A binder for this site has to cover exposed aromatic and aliphatic side chains while accommodating the acidic and basic groups scattered among them. The target is a nucleotidyltransferase domain-containing protein from Chloroflexota, possibly a single domain of it.

Target sequence: MGVDRVIEEIVAALKGYDPKRVILLGSRARGEEDRYSDIDLVIIKETEERFLDRINSVYEILQPTRAMDVLVYTPEEFEHMRCEGNPFIEKLLQEGMVIYERPSTGGEALAETSGV

The starting design is a 94-residue minibinder that meets the target through its first and fourth helices.

Starting sequence: SERIKRRIKKKMREYIEDIQEFIPHRLPKRNPELEAKAKRLMELHKEGLTEENVKEMLKIAKEMLGLTDNFELVGMIFYLVSATRRMLKAVRAN

All structures and binding effects here are model predictions, not experimental findings. Each variant is built on, and compared with, the best design so far, called the incumbent. Mutations always refer to the binder.

## Variant 1: S82P

The binder's Ser82, in helix 4, hydrogen-bonds to the target's Glu84. What does proline do here?

Result: A large predicted loss, with no reliable binding pose. Proline lacks both the hydroxyl and a backbone NH, so it probably disrupts the helix as well as the hydrogen bond.

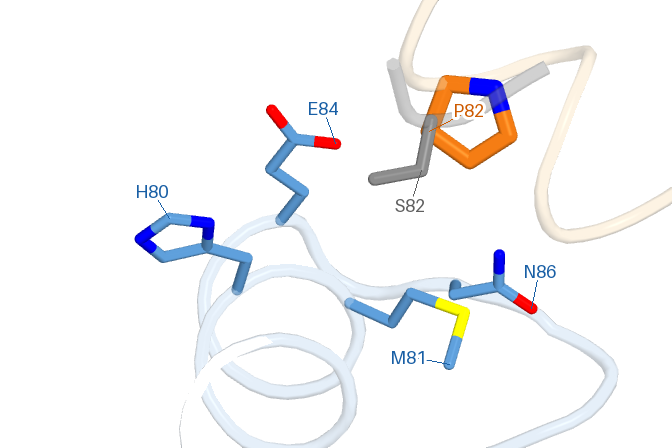
S82P near target His80, Met81, Glu84 and Asn86, with the old side chain gray, the new one orange and target residues blue. Each close-up shows one of several predicted models, with close polar atoms joined by dashes; the discussion ignores those that don't recur across predictions.

## Variant 2: F78W, Y79L

In helix 4, Phe78 rests on the target's Asn86, Pro87 and Phe88, with a backbone hydrogen bond to Asn86. Tyr79 lies against target Glu77 and Met81. How does enlarging one and shrinking the other play out?

Result: The pair is expected to enhance affinity and becomes the incumbent. Trp78 keeps the packing without the hydrogen bond, while Leu79 adds target Phe51 and Tyr73 to its neighbors. Leucine may fit this nonpolar patch better, though the mutations are not separated. The gain comes despite binder Lys11 losing its salt bridge to target Glu77.

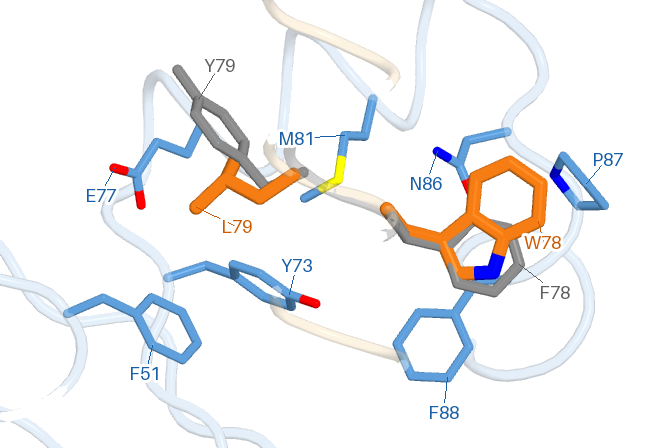
F78W and Y79L with target Phe51, Tyr73, Glu77, Met81, Asn86, Pro87 and Phe88.

## Variant 3: E14Q, Y15E, D18Q, R26W

Along helix 1, Glu14 touches the target's Arg50, while Tyr15 and Arg26 hydrogen-bond to target Glu77 and Asn56, respectively. Asp18 forms a salt bridge with target Arg50, bonds to the Phe51 backbone and touches Leu52. What follows from changing them together?

Result: Predicted affinity falls sharply. The binder shifts, and none of the new residues holds a steady contact. Removing acids near target Arg50 and introducing one near Glu77 could both contribute.

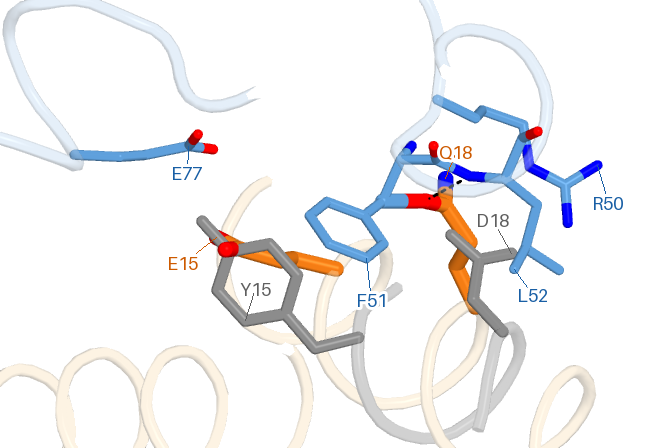
D18Q and Y15E with target Arg50, Phe51, Leu52 and Glu77.

## Variant 4: Y15L

The binder's Tyr15 hydrogen-bonds to target Glu77. How does leucine compare?

Result: A predicted gain, and Y15L is carried forward. Leu15 packs against target Phe51, and binder Asp18 gains a hydrogen bond to the target's Leu52 backbone. Nonpolar contact with Phe51 appears to be worth more than the tyrosine's hydrogen bond.

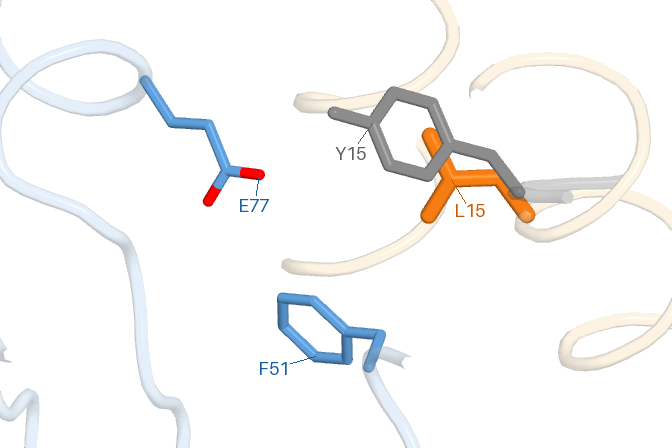
Y15L with target Phe51 and Glu77.

## Variant 5: G75S, R86Y

In helix 4, Gly75 makes a backbone hydrogen bond with the target's Tyr73, and Arg86 leans on target His80. What happens with serine and tyrosine in their places?

Result: The pair is expected to reduce affinity greatly. Tyr86 still touches His80, while Ser75 meets target Phe51 and Leu71 and loses the Tyr73 bond. Binder Leu15 leaves Phe51, and Asp18 loses its bonds to the target backbone. Even serine may wedge the surfaces apart, although R86Y could share the blame.

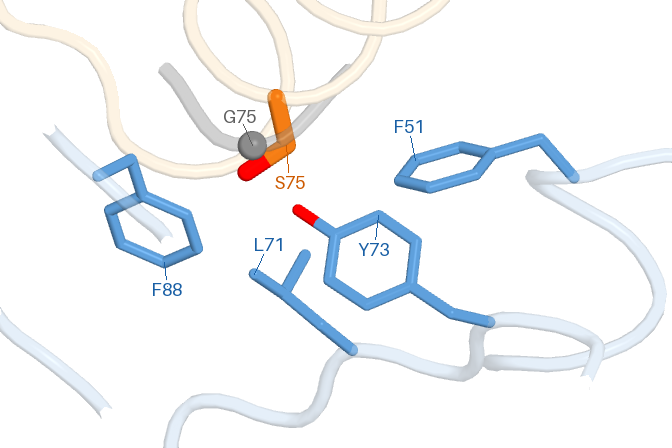
G75S with target Phe51, Leu71, Tyr73 and Phe88.

## Variant 6: E14Q

The binder's Glu14 lies against target Arg50 and shares a backbone hydrogen bond with it. What is the effect of a neutral side chain of similar shape?

Result: A predicted loss. Gln14 makes the same contacts, so these do not explain it. The likely cause is weaker electrostatic attraction to the arginine, which can operate without a direct salt bridge.

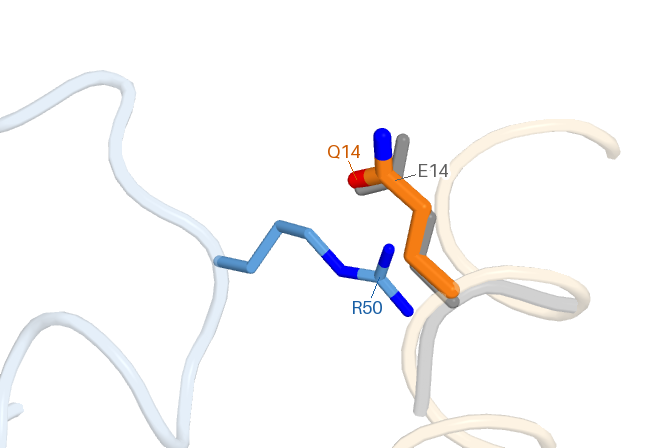
E14Q beside target Arg50.

## Variant 7: L15V, V74W, G75W, S82Y

Leu15 and Val74 touch the target's Phe51 and Phe88, respectively. Gly75 bonds to target Tyr73, and Ser82 contacts target Met81 and Glu84. How does the interface respond to a shorter residue in helix 1 and new aromatics in helix 4?

Result: The modelled loss is large, and no pose can be trusted. The added bulk plausibly keeps helix 4 from seating, but no single mutation can be blamed.

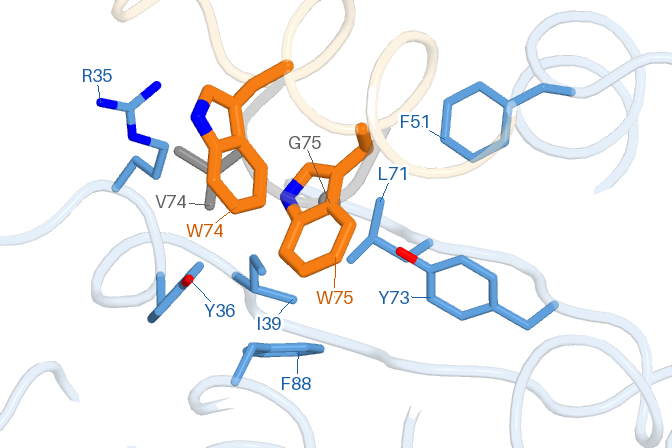
G75W and V74W with target Arg35, Tyr36, Ile39, Phe51, Leu71, Tyr73 and Phe88.

## Variant 8: D18G, E72D, M76K, S82E

Asp18 grips the target's Arg50 to Leu52 stretch, and Met76 covers target Phe51 and Leu52. Glu72 bonds to target Tyr59 and the Val70 backbone, close to the like-charged Asp69, while Ser82 bonds to target Glu84. Where does this reshuffling of charge lead?

Result: It is expected to reduce affinity severely, and the binder docks differently. Gly18 has no steady partner, Asp72 and Lys76 end up by target Asn86, and Glu82 pairs with target Arg30 and Lys91. Losing Asp18 while putting a charge on a nonpolar patch probably undermines the original pose.

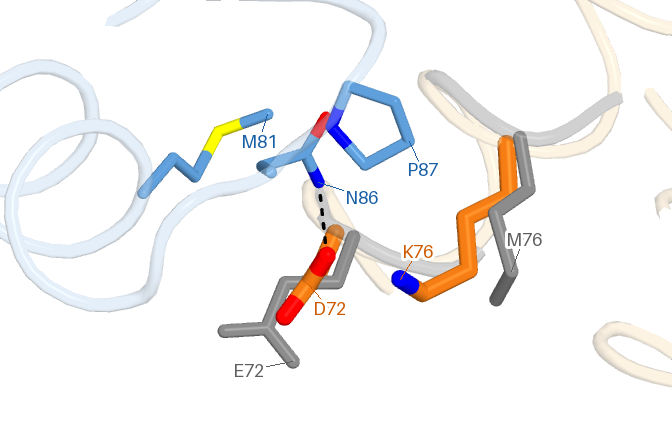
E72D and M76K with target Met81, Asn86 and Pro87, the old binder laid onto the new pose.

## Variant 9: D18F, F71W, V74Y, G75Y

The binder's Phe71 nestles among target Asp40, Val42, Asp69, Leu71 and Phe88. Val74 also touches Phe88, while Asp18 and Gly75 bond to target Arg50 and Tyr73, respectively. What does more aromatic surface bring?

Result: A large predicted loss, in a different pose. Trp71 moves to the target's Tyr73, His80 and Met81 region, Tyr74 to Phe51 and Leu52, and Phe18 and Tyr75 to Phe88. The rings all find partners, but apparently cannot make up for the original fit.

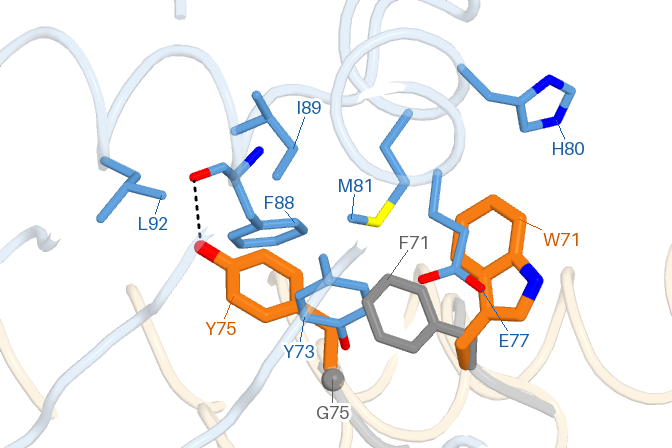
F71W and G75Y with target Tyr73, Glu77, His80, Met81, Phe88, Ile89 and Leu92, the old binder laid onto the new pose.

## Variant 10: R7K, E72Q, S82D, R86Q

Arg7, in helix 1, forms a salt bridge with target Glu76. Glu72 bonds to target Tyr59 and Val70 beside the acidic Asp69, Ser82 bonds to target Glu84, and Arg86 rests on target His80. How do these polar substitutions add up?

Result: Together they are expected to enhance affinity, and all join the incumbent. Gln72 keeps its hydrogen bonds without the repulsion from Asp69. Asp82 and Gln86 each bond to His80, while Lys7 has no steady contact. Relief of the repulsion is an attractive explanation, but it is not tested alone.

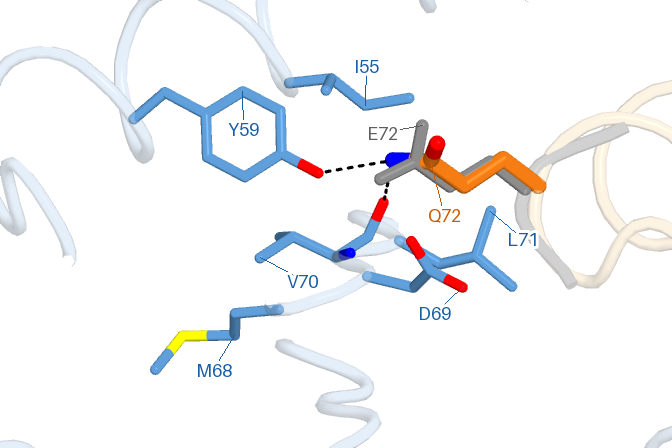
E72Q with target Ile55, Tyr59, Met68, Asp69, Val70 and Leu71.

## Variant 11: W78E

The binder's Trp78 covers target Asn86, Pro87 and Phe88. What does an acid do in its place?

Result: Predicted affinity is essentially unchanged, so the incumbent stays. Glu78 hydrogen-bonds to Asn86 and still touches Phe88. The big ring seems dispensable, which hints that Y79L mattered more in variant 2.

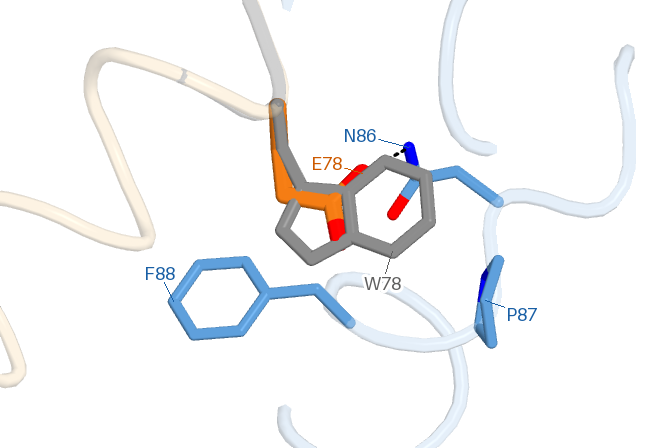
W78E with target Asn86, Pro87 and Phe88.

## Variant 12: R3E, K62D, Q72M, W78G

Arg3 in helix 1 and Lys62 in helix 3 have no steady target contacts. Gln72 bonds to target Tyr59 and Val70, and Trp78 covers target Asn86 to Phe88. What is the net effect of replacing them?

Result: No appreciable change is predicted, and nothing is kept. Glu3 and Asp62 remain unengaged, and Gly78 only grazes target Met81 and Asn86. Met72 trades hydrogen bonds for packing on target Ile55, Asp69 and Val70. Unless effects cancel, position 72 accepts either neutral side chain.

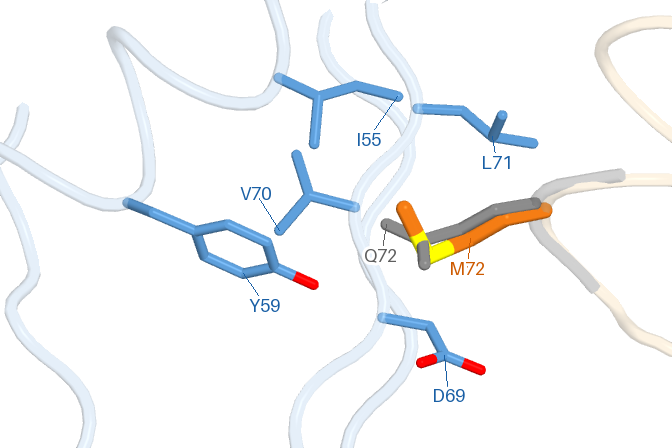
Q72M with target Ile55, Tyr59, Asp69, Val70 and Leu71.

## Variant 13: E14D

Binder Glu14 sits against target Arg50, with a backbone hydrogen bond. Does the acid's length matter?

Result: The computed affinity holds level, and Glu14 stays. Asp14 retains the contacts and adds a salt bridge to Arg50. Read alongside E14Q, this suggests that the charge counts for more than its exact placement.

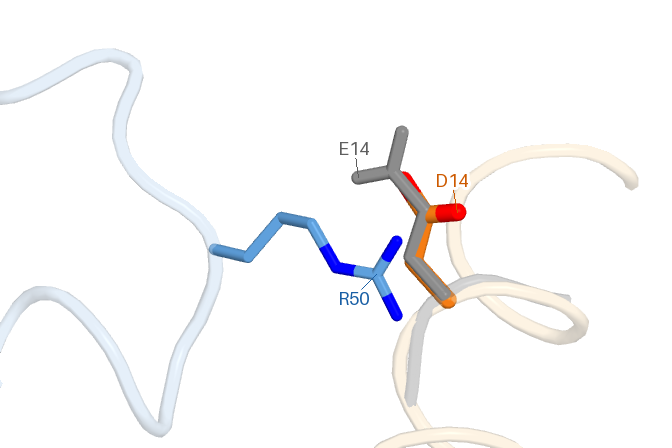
E14D beside target Arg50.

## Variant 14: Q72M, D82S

Gln72 bonds to target Tyr59 and Val70, while Asp82 bonds to target His80 and touches Met81. How do methionine and the original serine compare?

Result: The prediction is about even, leaving the incumbent in place. Met72 packs on target Ile55 and Asp69 through Leu71, and Ser82 returns to target Glu84. These appear to be comparable alternatives, so Asp82 may not have been essential in variant 10.

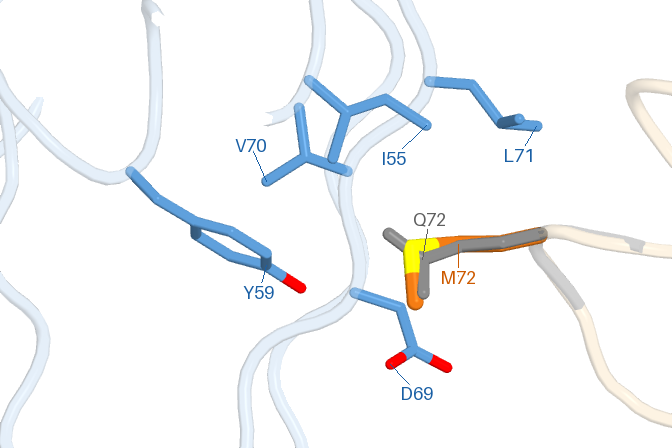
Q72M among target Ile55, Tyr59, Asp69, Val70 and Leu71.

## Variant 15: G75Y, R85K

In helix 4, Gly75 bonds through its backbone to target Tyr73, and Arg85 has no steady partner. What comes of tyrosine and lysine here?

Result: A steep predicted loss. Tyr75 touches target Leu71, Tyr73 and Phe88, but the backbone bond goes, as does binder Leu15's contact with target Phe51. Since Lys85 remains unengaged, crowding at position 75 is the likelier cause.

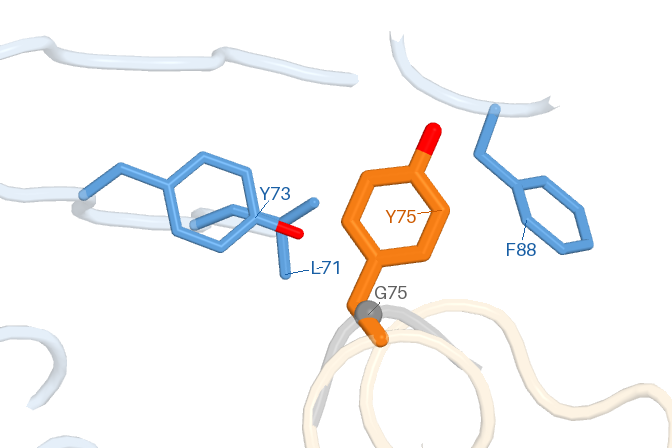
G75Y with target Leu71, Tyr73 and Phe88.

## Variant 16: G75I

Binder Gly75, bonded to target Tyr73, faces a largely nonpolar surface. How does isoleucine alone fare?

Result: It is expected to reduce affinity markedly. Ile75 contacts target Phe51, Leu71, Tyr73 and Phe88, yet the backbone bond disappears. In helix 1, Glu14 loses its bond to target Arg50, Leu15 leaves Phe51 and Arg26 leaves Asn56. Glycine probably permits a close approach that side chains obstruct, which fits every substitution tried here.

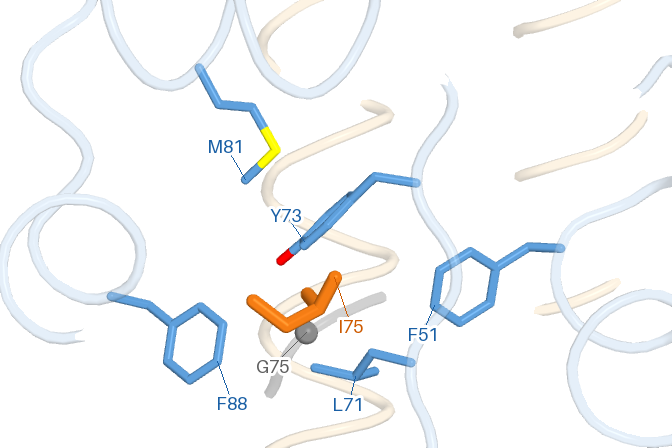
G75I with target Phe51, Leu71, Tyr73, Met81 and Phe88.

## Variant 17: D18F, E21R, F71Y, L79W

In helix 1, Asp18 holds target Arg50 to Leu52, and Glu21 touches Leu52. Phe71 sits by target Leu25, Val42, Leu71 and Phe88, and Leu79 by target Phe51, Tyr73 and Met81. What do larger side chains do at these positions?

Result: Modelled affinity drops heavily, and the binder adopts another pose. Tyr71 bonds to target His80, Phe18 and Trp79 move to target Pro87, and Arg21 has no steady partner. Lost polar anchoring and overfilled pockets are both plausible causes.

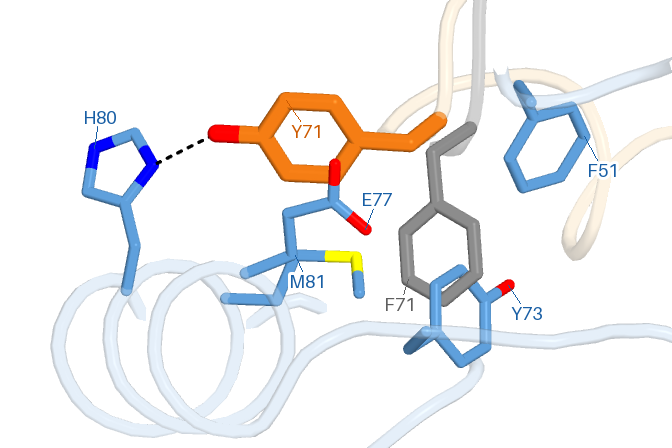
F71Y with target Phe51, Tyr73, Glu77, His80 and Met81, the old binder laid onto the new pose.

## Variant 18: R26K, K62E, W78E, Q86R

Arg26 bonds to target Asn56, Lys62 has no steady contact, Trp78 covers target Asn86 to Phe88, and Gln86 bonds to target His80. How does this set of charged replacements perform?

Result: Neither gain nor loss is predicted, and the incumbent stands. Lys26 and Glu62 make no steady contacts, Glu78 bonds to Asn86, and Arg86 forms a salt bridge with target Glu76 while touching His80. These peripheral positions seem tolerant.

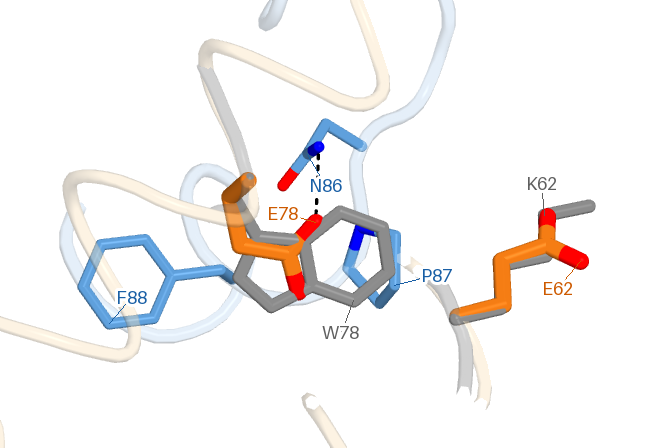
W78E and K62E, with target Asn86, Pro87 and Phe88 drawn.

## What the predictions favor

The best design is variant 10, which carries R7K, Y15L, E72Q, F78W, Y79L, S82D and R86Q. Its interface is modelled with confidence, and it shows a large predicted gain over the start.

Final sequence: SERIKRKIKKKMRELIEDIQEFIPHRLPKRNPELEAKAKRLMELHKEGLTEENVKEMLKIAKEMLGLTDNFQLVGMIWLLVDATRQMLKAVRAN

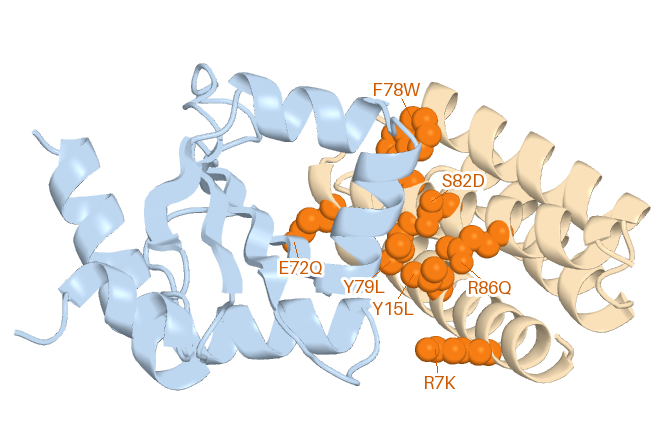
The final complex, with the target pale blue, the binder pale orange and side chains that differ from the start as orange spheres.

The predictions favor a closely seated helix 4, with glycine at binder position 75 against target Tyr73. Around it, Leu15, Met76 and Leu79 cover the target's Phe51, while Phe71 and Val74 meet its Phe88. Of these nonpolar residues, only Leu15 is tested alone.

On helix 1, they favor an acid at position 14 and keeping Asp18, both facing target Arg50, although Asp18 is only ever replaced alongside other residues. At position 72, next to target Asp69, neutral glutamine or methionine appears suitable. Serine or aspartate serves at 82, and positions 78 and 86 allow more freedom.

The changes to avoid are a side chain at 75, proline at 82, neutralizing position 14, and loading the central interface with several large aromatics. On this target, added contacts seem to help only when both helices stay seated.